User: How does a minibinder grip a site where oily and aromatic side chains, which favor burial, lie among polar groups that need water or hydrogen-bond partners? The target is acidic phospholipase A2 2 from Tropidechis carinatus.

Target sequence: NLYQFGNMIQCANHGRRPTRHYMDYGCYCGKGGSGTPVDELDRCCQTHDDCYGEAEKLPACNYMMSGPYYNTYSYECNDGELTCKDNNDECKAFICNCDRTAAICFARAPYNDANWNIDTKTRC

Starting binder, 70 residues: NILTFEQALIVISKMMIDYKMEYGGDPDSPVLTDEDFERLKALIIERGINNREDAKKLFEEFVRKKKAAQ

Here is the predicted structure of the unmutated complex.
């Protein structure tokens, strides 16, 4: 779920950058998207958005509250290392991996303050 | 509908993360968990919360009630 993803972001970056900095960035981070991603971080968000789109199409994700924003999976954070646990059903495992991959991607990508809160109507 | 519900969940998730960072070491403040997120999600649906302001009010009420139950 979204709270778990937010916690994964904090895990991967060791709390160095608040999750809110990723909630309105570029064309894809925090608000769905269109256009060409503006940088590497925005590409992480585009990939994550696409991953959620795939989860919504999975036959295994066809039960009540199985959507990627709501479905609660099992994961752990150990000293900045994220693990999706083996006790997840197929749907939860897929969503957990979407979030884990994105959190790691966010931690590695350069953050450009100029790409925070851009006008997506004109630039995307 | 789904956009408004998703926006409320985004607000709640951000508030829970910020709460943990600010109050995570405070013994007088309740610890918020994945179960609490599930309860907040259920309350958003049950009450038909569809905007950021009402989501903030729900979160603040939830924390106050949890603190009172300590």
């Amino acid at each position: 779920n979204l709270y778990q993803f937010g916690n994964m972001i904090q895990c991967a970056n060791h709390g160095r950058r608040p999750t809110r900095h990723y909630m309105d960035y570029g064309c894809y981070c925090g608000k769905g998207g269109s256009g060409t991603p503006v940088d590497e971080l925005d590409r992480c968000c585009q990939t994550h958005d696409d991953c959620y789109g795939e989860a919504e199409k999975l036959p295994a994700c066809n039960y009540m509250m199985s959507g990627p924003y709501y479905n609660t999976y099992s994961y752990e954070c150990n000293d900045g290392e994220l693990t999706c646990k083996d006790n997840n059903d197929e749907c939860k495992a897929f969503i957990c991996n979407c979030d884990r991959t994105a959190a790691i991607c966010f931690a590695r990508a350069p953050y450009n303050d100029a790409n925070w809160n851009i006008d997506t109507k004109t630039r995307c | 509908n789904i956009l408004t519900f998703e926006q409320a969940l985004i607000v709640i998730s951000k508030m829970m993360i910020d709460y943990k960072m600010e109050y995570g070491g405070d013994p007088d403040s309740p610890v918020l968990t994945d179960e609490d997120f599930e309860r907040l999600k259920a309350l958003i649906i049950e009450r038909g919360i569809n905007n950021r302001e009402d989501a903030k009010k729900l979160f603040e009420e939830f924390v106050r009630k949890k603190k009172a139950a300590q």

Advisor: It has to match both shape and polarity. All structures and binding outcomes here are computed, not measured. Each design is compared with the parent, the best design so far.

User: The first design has E6Y and L32M. Binder E6, in helix 1, rests on target Y69, while loop residue L32 grazes target Y3. What happens?

Advisor: The predicted effect is negative, so the starting binder remains the parent. No reliable pose emerges, and neither edit can be blamed alone.

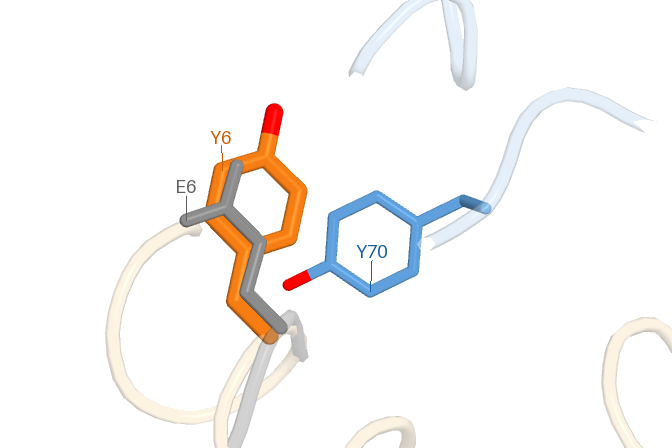
E6Y near target Y70, with the old binder overlaid on the new pose, the old side chain gray, the new one orange and target residues blue. Only one of the repeated predictions is pictured each time, with dashes for its possible hydrogen bonds; only those that persist from model to model count as bonds in the text.

User: What about Q7E, at a helix 1 position with no consistent target contact?

Advisor: Its predicted effect is neutral, and the parent stays. Glutamate finds no partner either, so the added charge probably faces solvent.

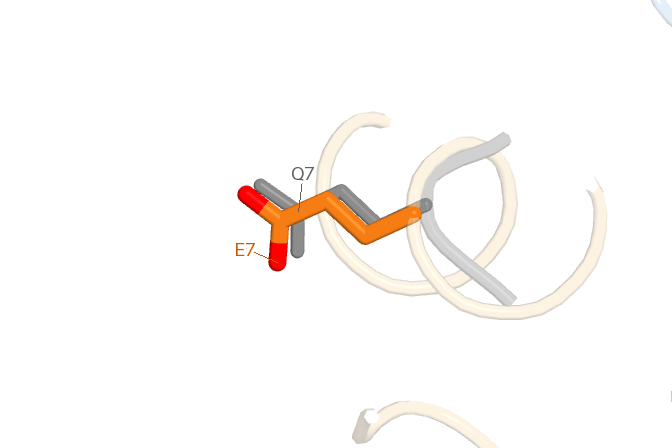
Q7E, with no target residue near enough to draw.

User: And K14W? This helix 1 lysine only brushes target R20.

Advisor: The prediction is neutral, and the edit is dropped. Tryptophan reaches target M23 and G30, and contacts appear elsewhere, but a broader interface does not automatically improve predicted binding.

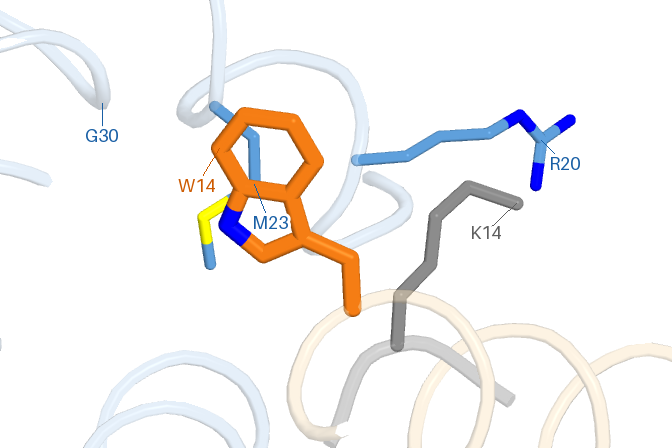
K14W with target R20, M23 and G30.

User: Next come I17T and E38Q. Binder I17, in helix 1, lies against target Y3 and G6; E38, in helix 2, hydrogen-bonds to target T72.

Advisor: Together they have a neutral predicted effect, and neither is kept. Threonine meets target G6, Q10 and T19, and glutamine bonds to the backbone of target Y70, while binder K41 loses its bond to that backbone. Gains and losses may cancel.

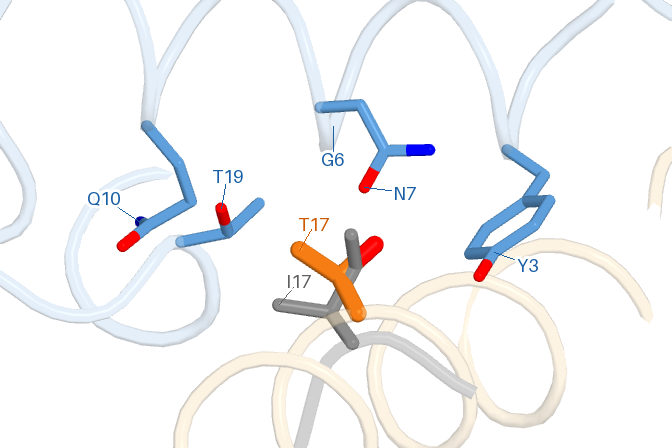
I17T among target Y3, G6, N7, Q10 and T19.

User: What does K41W do? This helix 2 lysine touches target M65 and Y70 and hydrogen-bonds to the latter's backbone.

Advisor: It has a negative predicted effect, so lysine stays. The binder cannot be placed with confidence. A rigid, bulky ring may fit poorly where a flexible chain lies along the target loop.

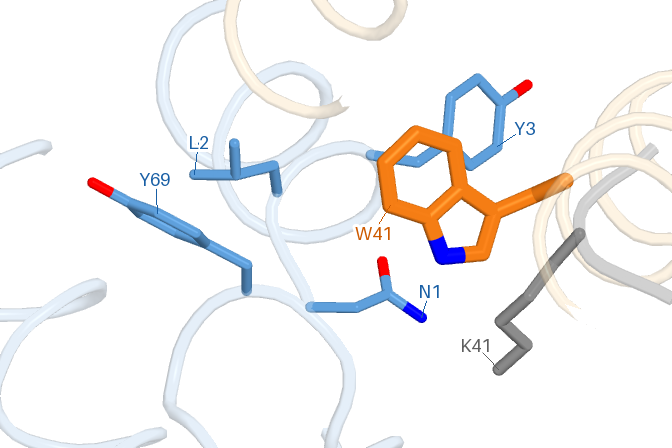
K41W with target N1, L2, Y3 and Y69.

User: How about E6R with I45V? Binder E6 contacts target Y69, and I45, in helix 2, contacts target M65.

Advisor: The predicted effect is strongly positive, and this design becomes the parent. Arginine forms a salt bridge with target E56 and leans on target Y70, while valine only skims target M64 and M65. Binder I10 and S13 gain contacts with target Y70 and Y69, respectively. The charge pair and closer seating of helix 1 may both help, though the edits are not separated.

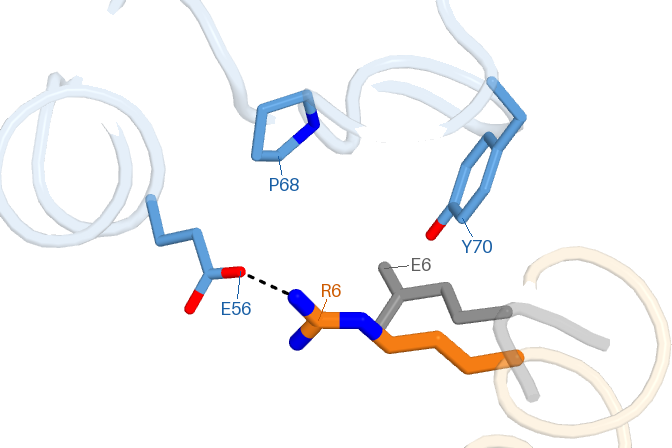
E6R with target E56, P68 and Y70.

User: Now I10F and K20N, both in helix 1. I10 sits against target Y69 and Y70; K20 lies on target Y3 and hydrogen-bonds to target N7.

Advisor: The pair is strongly negative in the prediction and is discarded. The binder shifts: phenylalanine meets target M23, asparagine bonds to target Y3, and binder S13 loses its hold on target Y69. The ring may be too large for isoleucine's place beside the tyrosines.

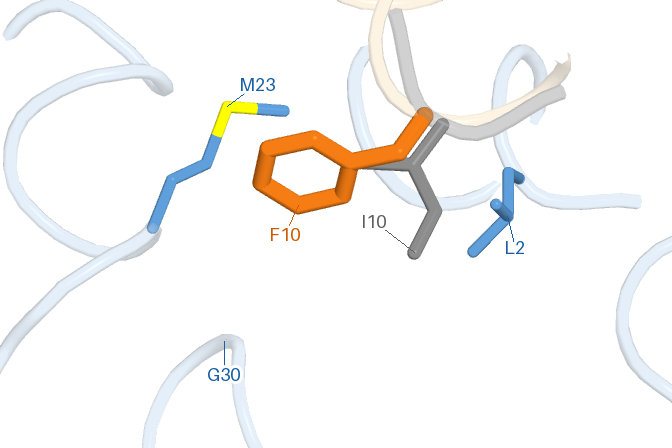
I10F with target L2, M23 and G30.

User: What if K20N comes with F37Y instead? Binder F37, in helix 2, touches target N1 and Y70.

Advisor: The predicted effect is neutral, leaving the parent unchanged. The pose moves again. Asparagine bonds to target Y3, while the new tyrosine touches target N1 and Y3 and bonds to the backbone of target Y69. This points toward I10F as the previous design's problem, unless F37Y compensates here.

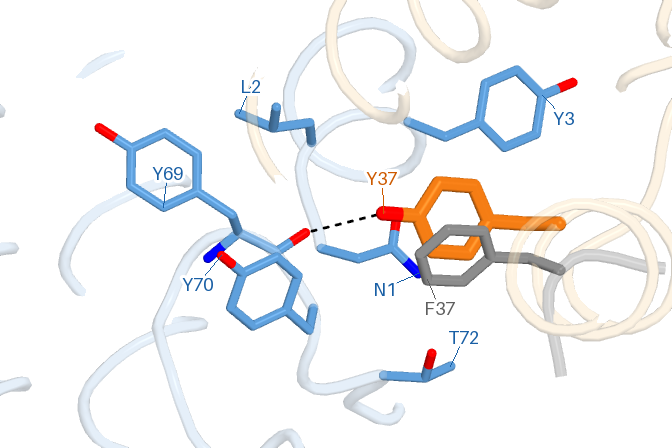
F37Y with target N1, Y3, Y69 and Y70.

User: And F5L in helix 1 with E60I in helix 3? Neither old residue has a lasting target contact.

Advisor: These are neutral in the prediction and are not carried forward. Neither replacement engages the target steadily, which probably explains it.

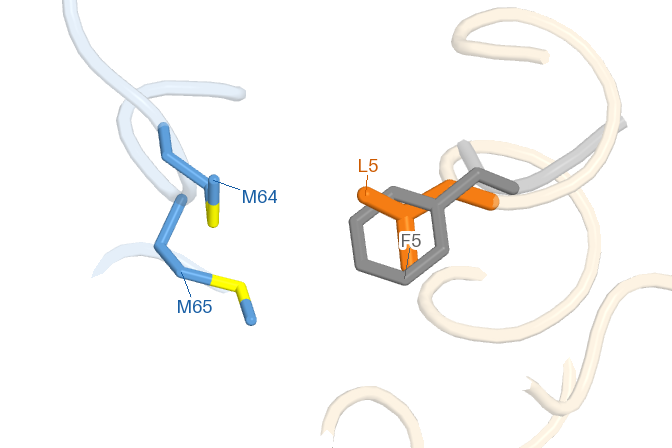
F5L near target M64 and M65.

User: What about E38T, replacing the glutamate that hydrogen-bonds to target T72?

Advisor: A large negative effect is predicted, so glutamate stays. There is no trustworthy pose to inspect. Since glutamine is tolerated in an earlier pair, reach may matter more than charge; threonine is shorter, and its branching also suits helices less well.

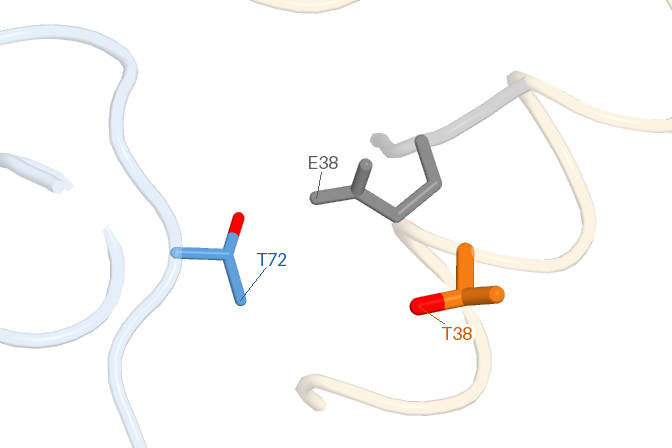
E38T beside target T72.

User: And I17Y? In this parent, the isoleucine lightly touches target L2, Y3, G6, T19 and M23.

Advisor: The predicted effect is negative, and the parent holds. Tyrosine presses against target L2, G6, T19 and M23, but binder I10 loses target Y69. Accommodating the ring may disturb packing farther along the helix.

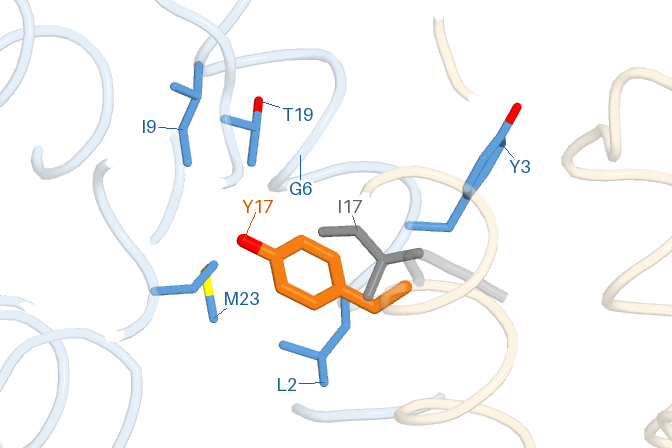
I17Y among target L2, Y3, G6, T19 and M23.

User: Next is S13L. This helix 1 serine touches target Y69 and hydrogen-bonds to its backbone.

Advisor: That edit has a strongly positive predicted effect and gives the new parent. Leucine nestles among target N1, L2, Y3 and Y70, while binder D34 gains a hydrogen bond to target Q4. Filling a largely nonpolar hollow between the target's N-terminus and its tyrosine loop apparently outweighs losing the serine's bond.

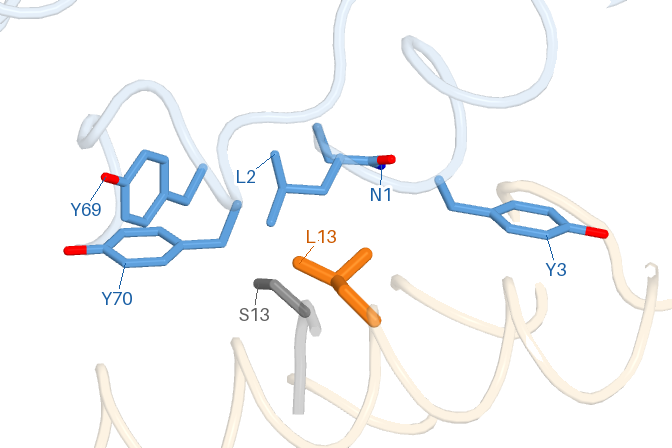
S13L among target N1, L2, Y3, Y69 and Y70.

User: What of R6E with M15F? Binder R6 now touches only target Y70, and M15, in helix 1, has no regular partner.

Advisor: The predicted effect is positive, and both edits enter the parent. Glutamate still rests on target Y70, binder I10 regains that tyrosine, and phenylalanine makes no steady contact. The contacts do not clearly explain the gain, but the earlier salt bridge is evidently dispensable here.

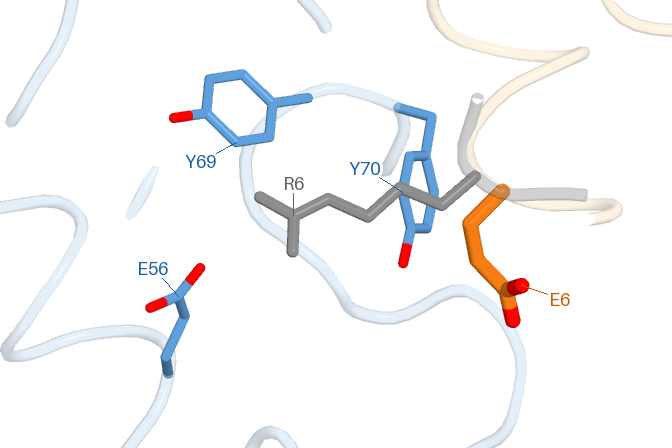
R6E with target E56, Y69 and Y70.

User: Then L13D and E22K? Binder L13 contacts target N1 and Y70; E22, in helix 1, has no stable contact.

Advisor: Their predicted effect is strongly negative, and both are dropped. No dependable pose is found. Burying a carboxylate in leucine's nonpolar surroundings is the likely cost, although E22K could contribute.

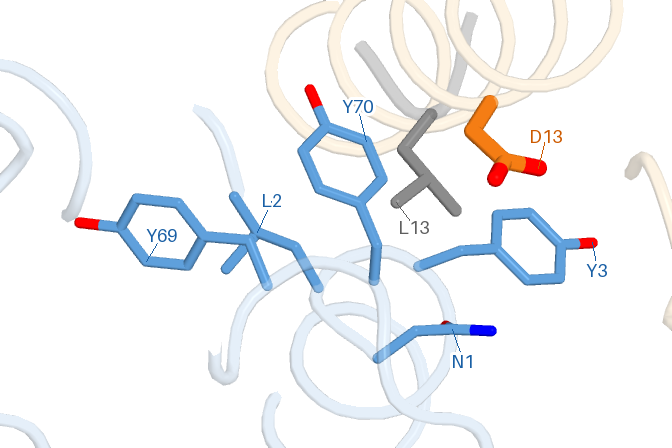
L13D with target N1, L2, Y3, Y69 and Y70.

User: How do M16F and K20Q fare? Both helix 1 residues lie against target Y3, and the lysine also bonds to target N7.

Advisor: The prediction is negative, so the parent stands. Both replacements touch target Y3, and glutamine bonds to it instead of target N7. Binder L13 loses target N1 and Y70, suggesting that changes around one tyrosine unsettle neighboring packing.

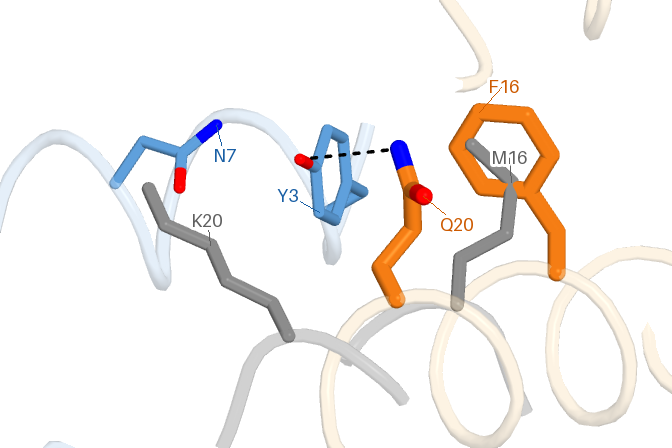
K20Q and M16F with target Y3 and N7.

User: What about L13F alone, replacing the leucine against target N1 and Y70?

Advisor: The effect is predicted to be strongly negative, and leucine is retained. The binder repositions, with phenylalanine on target L2, Y3, G6 and M23, while binder I10 and I17 lose contacts. The ring seems too bulky for the hollow that leucine fits.

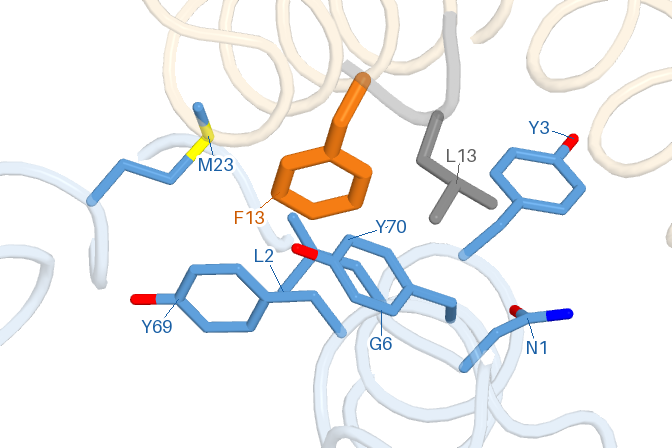
L13F among target L2, Y3, G6, M23 and Y70.

User: Now M21Y and L32D. Binder M21, in helix 1, touches target T19, R20 and M23; the backbone of binder L32 hydrogen-bonds to target Y3.

Advisor: The predicted effect is neutral, and neither is adopted. Tyrosine contacts target G6, Q10 and T19 and bonds to target N7 and, through its backbone, target R20. Aspartate bonds to target Y3. Binder D34 and E38 lose their hydrogen bonds, perhaps offsetting those gains.

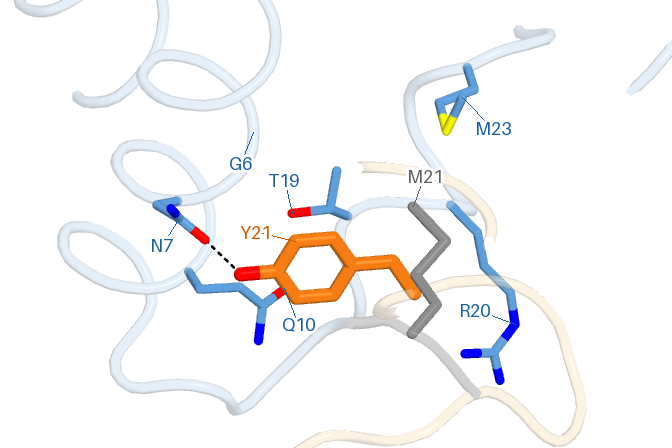
M21Y with target G6, N7, Q10, T19 and R20.

User: And F5L with K14L? Binder F5 now rests on target M65, while K14 has no persistent contact.

Advisor: A positive effect is predicted, making this the parent. Binder L5 keeps the contact with target M65, and L14 just brushes target M23. Such small contact changes explain little. Leucine's preference for helices might help, but neither edit is isolated.

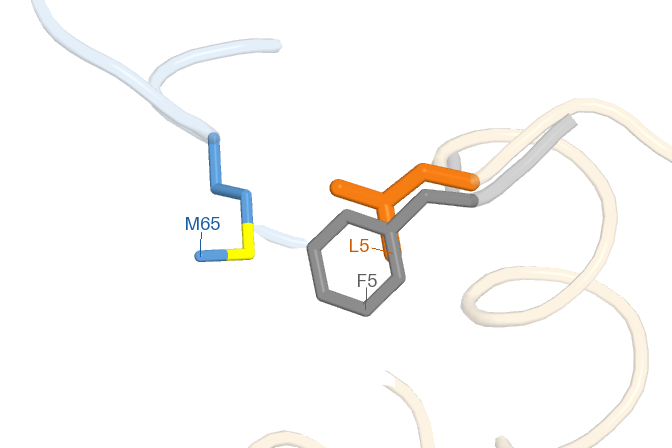
F5L beside target M65.

User: What about A8L and M21D? Binder A8, in helix 1, has no steady partner, and M21 touches target R20.

Advisor: The predicted effect is neutral, so the parent is kept. Leucine stays off the interface. Aspartate touches target P18, bonds to the backbones of target T19 and R20, and forms a salt bridge with that arginine. Binder L13, F37 and K41 each lose some packing, which may cancel the benefit.

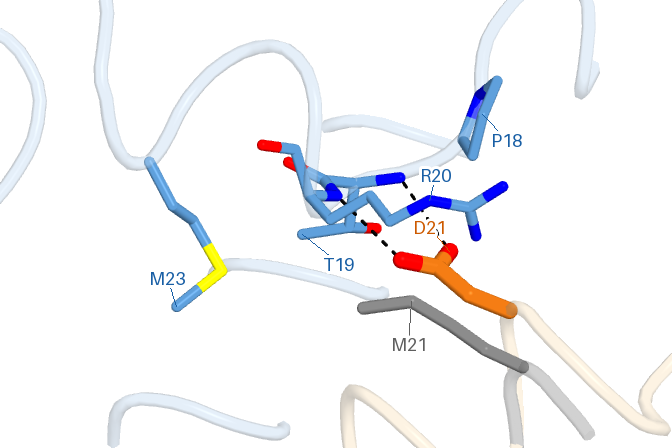
M21D with target P18, T19, R20 and M23.

User: Which design is best overall?

Advisor: The one carrying F5L, S13L, K14L, M15F and I45V, with position 6 back at glutamate. Relative to the start, the predicted effect is strongly positive, and the interface is modelled with confidence.

Final binder: NILTLEQALIVILLFMIDYKMEYGGDPDSPVLTDEDFERLKALIVERGINNREDAKKLFEEFVRKKKAAQ

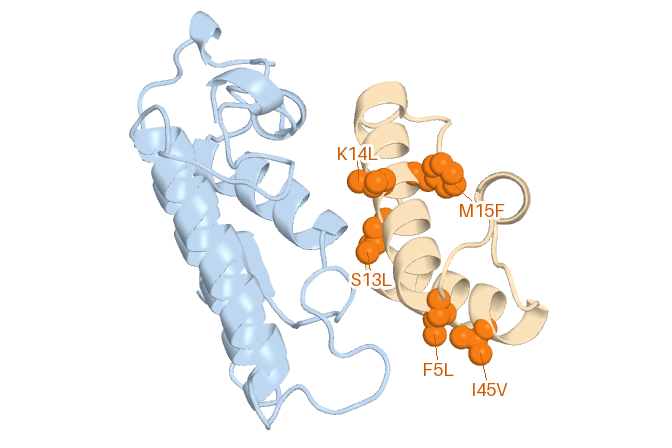
The final complex, with the target pale blue, the binder pale orange and side chains that differ from the start as orange spheres.

User: So what does this target want from a binder?

Advisor: The predictions favor a nonpolar helix face spanning the target's N-terminal residues and its loop at M65, Y69 and Y70. The clearest preference is leucine at binder position 13, over small, polar serine or bulky phenylalanine. Around it, binder L5, L9 and I10 cover the loop, M16 and I17 cover target Y3, and F37 and K41 add packing from helix 2.

Polar residues border this patch: binder K20 bonds to target N7, D34 to target Q4, and E38 to target T72, where a long side chain appears useful. Binder position 6 accepts either charge, depending on context, and position 21 tolerates varied chemistry, though designs with extra hydrogen bonds there show no predicted gain.

The predictions disfavor larger aromatic residues at binder positions 13, 17 and 41, and threonine at 38. Paired edits also cast doubt on a ring at 10 and a negative charge at 13. Above all, they favor medium-sized aliphatic side chains that fill the central patch without displacing their neighbors.